Designing a minibinder for a Burkholderia oklahomensis AraC-like ligand binding domain protein

The target, possibly one domain of the full protein: MRAEYPREHVRYWRTPLLPDADFVTATYRDHAFAPHWHDAYTIPVIEAGAERYTCRGGAYVADTGSIPVINPGEIHTGSRAAEDGWRYRVSYVPVDFIHALADEIAGTPQPAPWFRLDVIHDADLAARLVVAHRLMEASGTTALRAAADRADHARLGADLAPAGGGASASRVAGGPPWGAIPPHGWLSG

The starting binder, 65 residues long: MRRFIKRIYRYFDMLTSLFSDSDLLKFLYFVIAFKNNDDDDDDRFDRAVDRFMKRIKRRLRKRRR

Backbone model:
Amino acid sequence: MRAEYPREHVRYWRTPLLPDADFVTATYRDHAFAPHWHDAYTIPVIEAGAERYTCRGGAYVADTGSIPVINPGEIHTGSRAAEDGWRYRVSYVPVDFIHALADEIAGTPQPAPWFRLDVIHDADLAARLVVAHRLMEASGTTALRAAADRADHARLGADLAPAGGGASASRVAGGPPWGAIPPHGWLSG
Amino acid sequence: MRRFIKRIYRYFDMLTSLFSDSDLLKFLYFVIAFKNNDDDDDDRFDRAVDRFMKRIKRRLRKRRR
């Protein structure tokens, strides 16, 4: 008898409710991310399993119910930390959007925030973030259309990504490139 | 400090039933950003939440007019 692991899949989507953000719903096990970065805040929430990653001189494990925030420009990796891999939802949130929230928090103009925390461990917050993702994902034909349009761009992202050991996937759900390719591009492992 | 945390989640529940999904997501990113930058300063958080909620309430009143 063989152990059966969850199937790997990736769904890219967008919503008119936050039109400049990109969203990912994914399950991974054998795939590993080479060092890379984005020009947006990366805000994942781990729904199941655990992901190991490195970022700016540290090594971390993000387990179920955690939120490992990554700042724009931060070089990072990703691979499984649990035998079954991990499942998560990721938002790639524009700098201007988070900047406006920082202004609201402070009540006066602020510089764009830099998240200094490694991993936010707050299962209630994580669960609520998953609810918000599900509501937005379900809400629009525009999300389905944006995902379909981005499938045509997945080939461009694959051309820029270094060959890792993972499958460069033609994602079924209209896989965008991993966000905007940062000016420095992917870093080869 | 539990009273403060319960108030956060009461606002979340109100937003899920009454407001747009973008207001809900904004509130969650607001909480995430606040947790990163402060170490449990309840007064500062309360003031920030009051400003955020006042903006939402004003938006709702304008739509009614």

The target site is largely helical. It includes hydrophobic residues such as F97, L101, I105, L125 and M136, charged residues such as E104, D122 and R128, and loops at L17–L18 and P113–L117. All structures and binding effects here are inferred by computation, and none is measured.

Each design mutates the three-helix binder and is compared with the parent sequence, the best one so far. The starting binder has no reliable placement on the target, so its contacts are unknown.

Design 1. What do F12→N in helix 1 and A48→R and R55→L in helix 3 do together?

Result: Predicted affinity is lower, and the mutations are dropped. The binder's placement stays uncertain, so no contacts explain the loss.

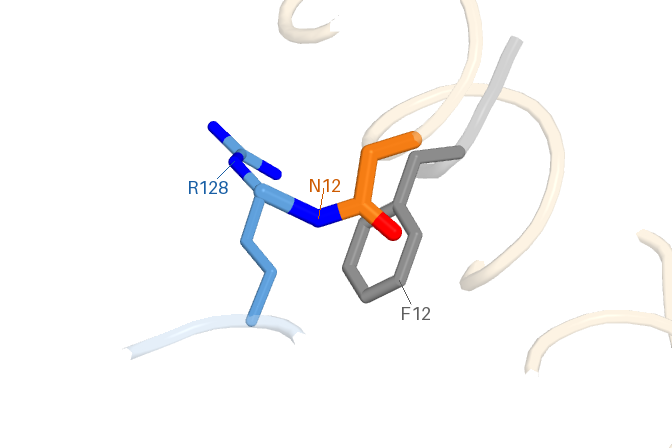
Binder F12→N near target R128, with the old side chain gray, the new one orange and target residues blue. Throughout, dashed lines are the polar contacts of just the one model drawn; the text counts only contacts that most of the models share.

Design 2. What about V31→F and N36→W in helix 2, with F52→N in helix 3?

Result: The calculation disfavors the set and offers no dependable pose to interpret. The parent sequence stays.

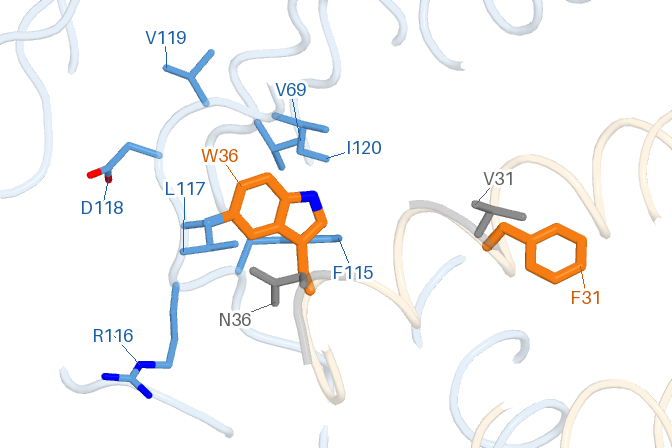
Binder N36→W and V31→F with target V69 and F115–I120.

Design 3. How does Y9→F in helix 1 fare alongside N36→D?

Result: The pair ranks lower and is discarded. Its contacts remain unresolved.

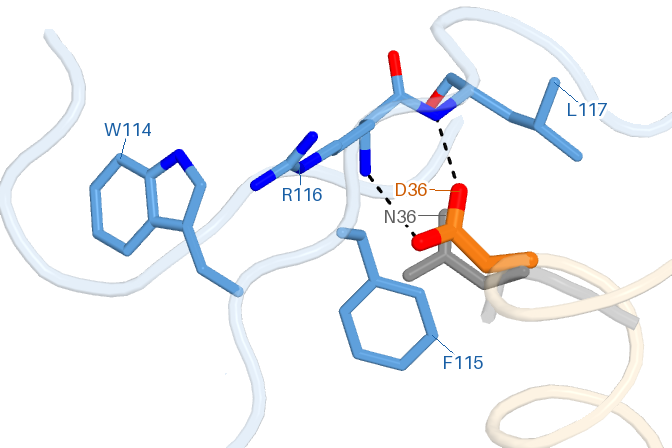
Binder N36→D beside target W114–L117.

Design 4. What follows from D21→H and Y29→Q, both in helix 2?

Result: By the model, this design is less likely to bind, for no visible structural reason. Neither mutation is kept.

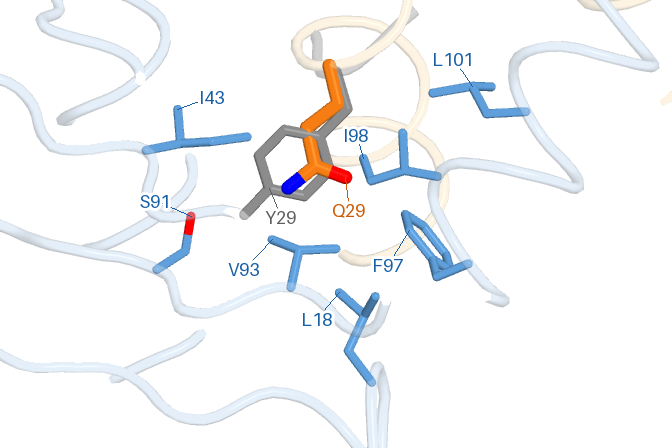
Binder Y29→Q with target I43, V93, F97, I98 and L101.

Design 5. What does a bulkier side chain, I32→W, do in helix 2?

Result: The modelled interaction gets weaker, so I32 stays. The pose is too uncertain to show whether size is the cause.

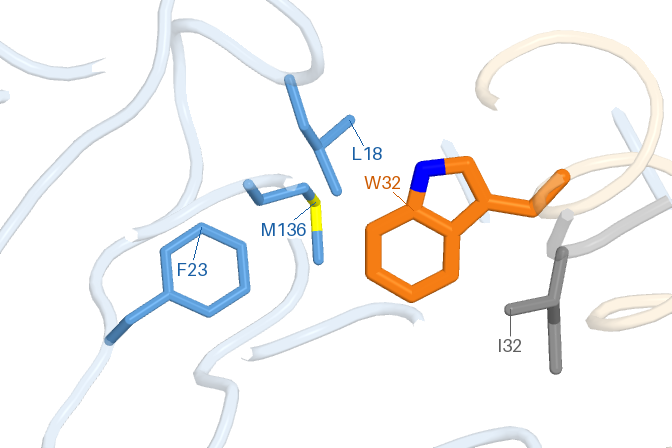
Binder I32→W near target L18, F23 and M136, with the old binder laid onto the new pose.

Design 6. What if D21→I replaces a charge with a hydrophobic side chain?

Result: The rank is about the same, and the parent sequence stands. Binder I21 does settle against target L17 and L135, but without a clear predicted gain.

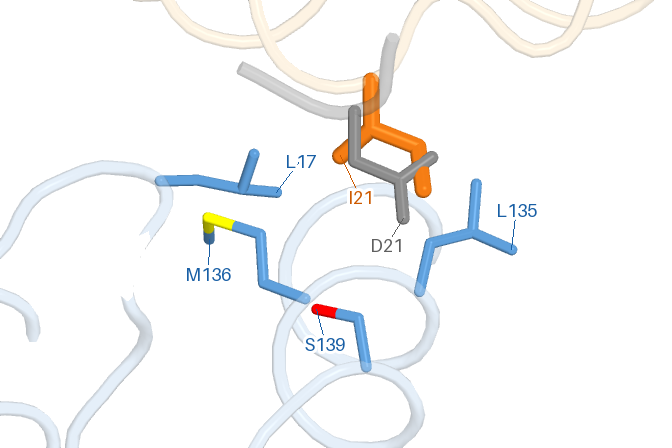
Binder D21→I with target L17, L135, M136 and S139.

Design 7. How do L25→F, K35→A and N36→D combine in helix 2?

Result: They are disfavored by the calculation and set aside. No trustworthy pose emerges to explain why.

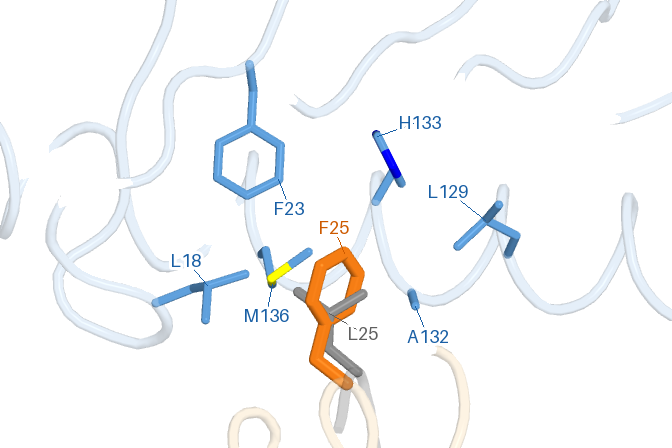
Binder L25→F among target L18, F23, L129 and M136.

Design 8. How do S22→L, A33→F and N36→D combine in the same helix?

Result: Predicted affinity is higher, and this becomes the parent sequence. Binder L22 meets target L17, L18 and F97, while F33 lies against A102, I105, P113 and F115. Binder D36 touches target F115–L117 and hydrogen-bonds to the backbone of R116 and L117.

The larger hydrophobic side chains plausibly anchor the helix while the aspartate accepts hydrogen bonds from the loop. No mutation earns the credit alone, and N36→D also appears in two lower-ranked designs.

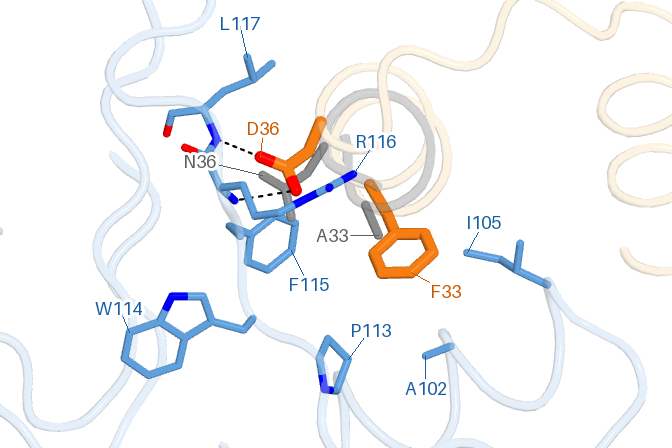
Binder N36→D and A33→F with target A102, I105 and P113–L117.

Design 9. Binder L28 touches target R128 and L129, F30 touches I105, and D36 holds the R116–L117 backbone. What happens with L28→F, F30→Y and D36→N?

Result: The design ranks lower and is not kept. Its placement becomes uncertain again. Losing the aspartate may loosen the hold on the loop, though either aromatic change could also contribute.

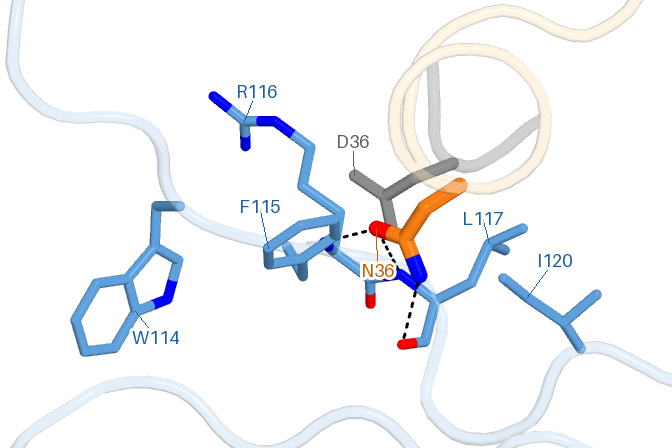
Binder D36→N with target W114–L117 and I120.

Design 10. Binder V31, within helix 2, rests on target L125. What does V31→P do?

Result: Predicted affinity is far lower, and V31 stays. The binder no longer has a reliable pose. Proline lacks the backbone hydrogen needed for helical hydrogen bonding, so it probably distorts the main contact helix.

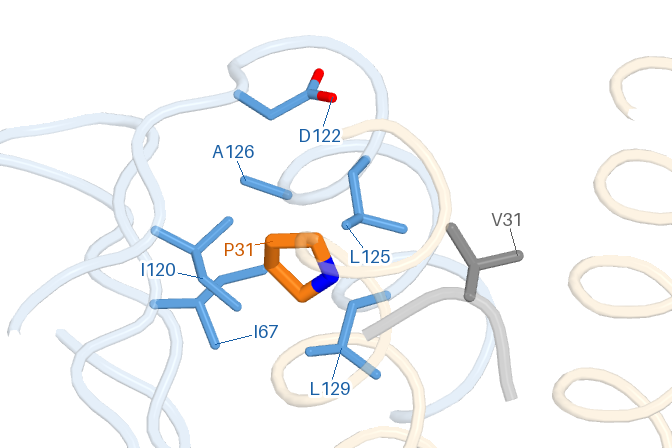
Binder V31→P near target I120, D122 and L125, with the variant laid onto the earlier design's pose.

Design 11. Binder L25 touches target F23 and M136, while F45 in helix 3 has no consistent partner. What comes of L25→F and F45→Y?

Result: The modelled interaction gets much stronger, and both mutations join the parent sequence. Binder F25 keeps the leucine's partners and adds target L18, F97 and L129, while Y45 reaches I105. Elsewhere, binder F12 gains target V131, L28 gains L125, and Y29 shifts from F97 to I98. Binder R51 and R55 lose contacts with target I105 and E104.

The phenyl ring at 25 may fill its hydrophobic pocket more completely, but the two mutations are not separated. L25→F is also part of the disfavored design 7, so context likely matters.

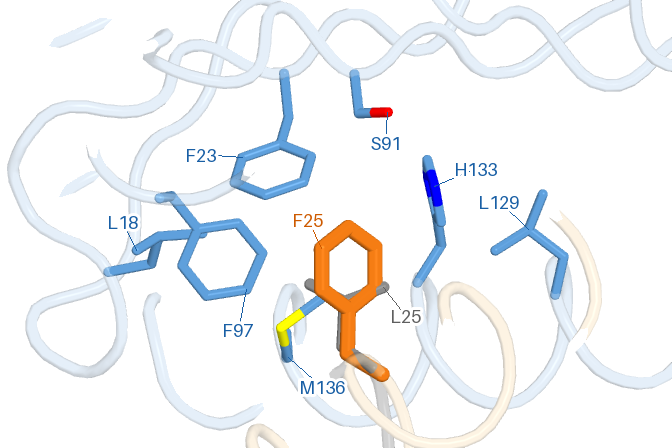
Binder L25→F among target L18, F23, F97, L129 and M136.

Design 12. Binder D21, near the start of helix 2, touches target L135 and M136. What does D21→P do?

Result: The calculation favors it, and it is carried forward. Binder P21 keeps both contacts and adds target L17, although F25 loses L129 and R44 loses A106. Proline is well tolerated in a helix's first turn and may stiffen it. Isoleucine here also reaches L17 without a clear gain, hinting that backbone shape matters, though that design has a different parent sequence.

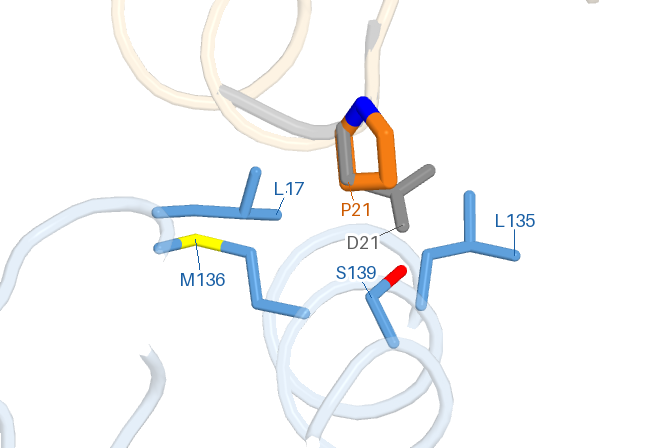
Binder D21→P with target L17, L135, M136 and S139.

Design 13. Binder K26 lies along target F97 and L101, while K35 touches I120 and L125 and forms a salt bridge with D122. What is the effect of K26→R and K35→A?

Result: Binding is less likely, by the model, so both lysines stay. Binder R26 loses target L101, and A35 only grazes L117 and I120. The missing salt bridge is a plausible cost, despite a new hydrogen bond from binder Y9 to target D122.

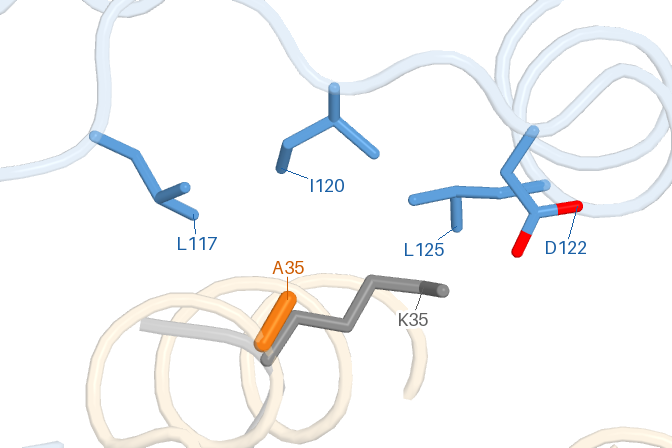
Binder K35→A with target L117, I120, D122 and L125.

Design 14. Binder Y9 touches target D124, L125 and R128 and hydrogen-bonds to the L125 backbone. Binder L28 meets target L125, R128 and L129, and V31 meets L125. How do Y9→L, L28→A and V31→A fare?

Result: They rank lower and are dropped. Binder L9 loses target L125 and the hydrogen bond, A28 retains only L129, and A31 still touches L125. The smaller side chains probably cover this target helix less fully.

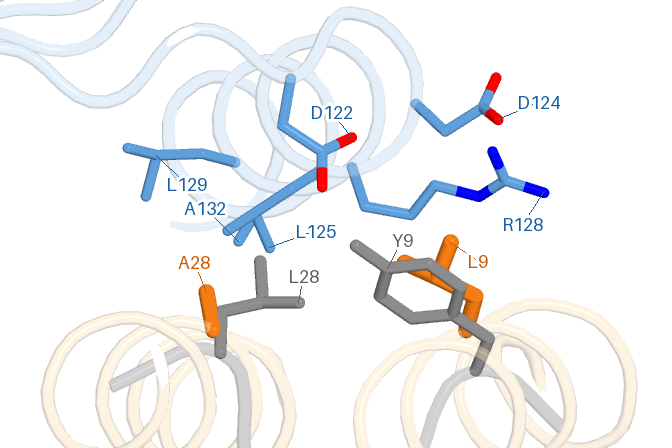
Binder Y9→L and L28→A with target D124, L125, R128 and L129.

Design 15. Binder L24 in helix 2 just brushes target L135. What does L24→A change?

Result: Predicted affinity is essentially unchanged, and the parent sequence stays. A24 has no lasting target contact, and neighboring contacts shift. This position appears peripheral.

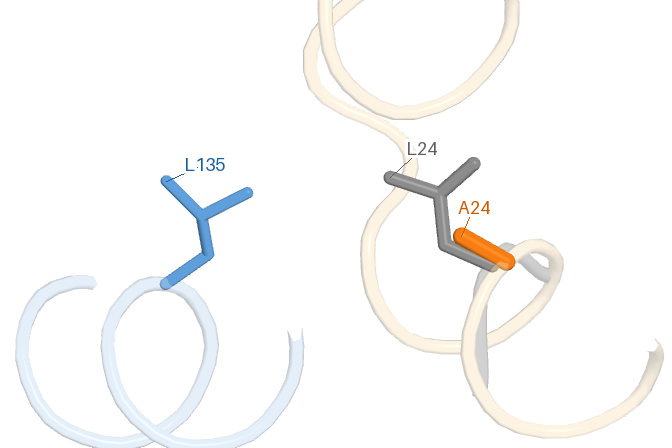
Binder L24→A near target L135.

Design 16. Binder K26 touches target F97 and L101, and F33 sits among I98, L101, A102, I105, P113 and F115. What about K26→L with F33→L?

Result: The modelled interaction weakens, and neither mutation is kept. Binder L26 retains both partners, but L33 loses target I98 and A102, suggesting that leucine underfills the ring's pocket. Binder Y9 also loses its hydrogen bond, so the cause may be shared.

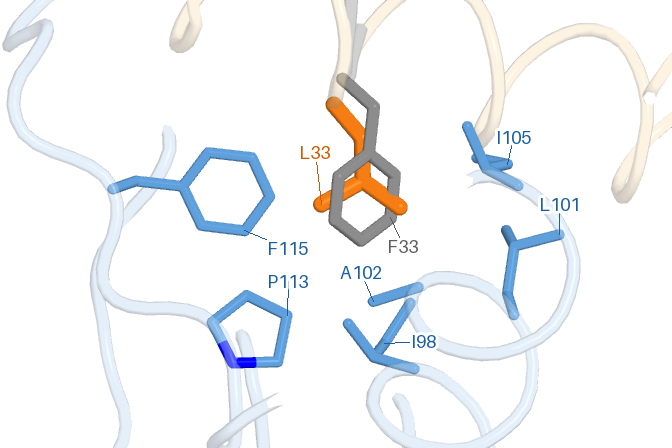
Binder F33→L among target I98, L101, A102, I105, P113 and F115.

Design 17. Binder F12 contacts target R128, V131 and A132, K26 contacts F97 and L101, and D36 bonds to the R116–L117 backbone. What follows from F12→D, K26→Y and D36→V?

Result: The design ranks far lower and is discarded. Binder D12 trades the ring's contacts for a salt bridge with target R128, and Y26 adds a hydrogen bond to E104. Binder V36 stays against the loop but loses its backbone hydrogen bonds. The new polar contacts apparently cannot offset the losses, though no single mutation can be blamed.

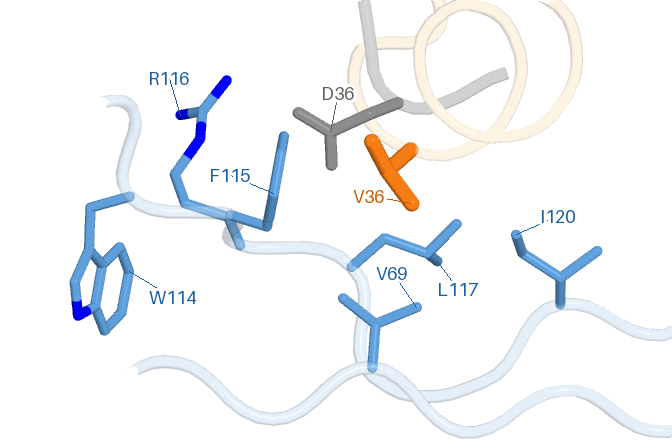
Binder D36→V with target V69, W114–L117 and I120.

Design 12 is the best overall and ranks far above the start, with a confidently predicted interface. It carries D21→P, S22→L, L25→F, A33→F, N36→D and F45→Y.

Its sequence: MRRFIKRIYRYFDMLTSLFSPLDLFKFLYFVIFFKDNDDDDDDRYDRAVDRFMKRIKRRLRKRRR

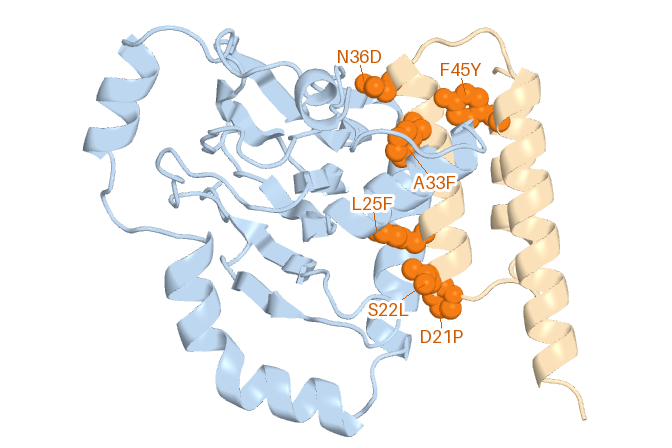
The final complex, with the target pale blue, the binder pale orange and side chains that differ from the start as orange spheres.

The predictions favor a binder whose helix 2 presents a broad hydrophobic face: L22 against target L17 and L18, and aromatic rings at 25, 29 and 33 reaching pockets around target F23, I98 and F115. Binder Y9, F12 and L28 cover the target helix around R128, while Y45 meets target I105. Favored polar contacts join binder K35 to target D122 and binder D36 to the R116–L117 backbone. Most of these preferences are inferred from combined mutations.

The calculation favors proline at 21, near the start of helix 2, but strongly disfavors it at 31, within the helix. It also disfavors designs that shrink the main hydrophobic side chains or give up the polar contacts at 35 and 36.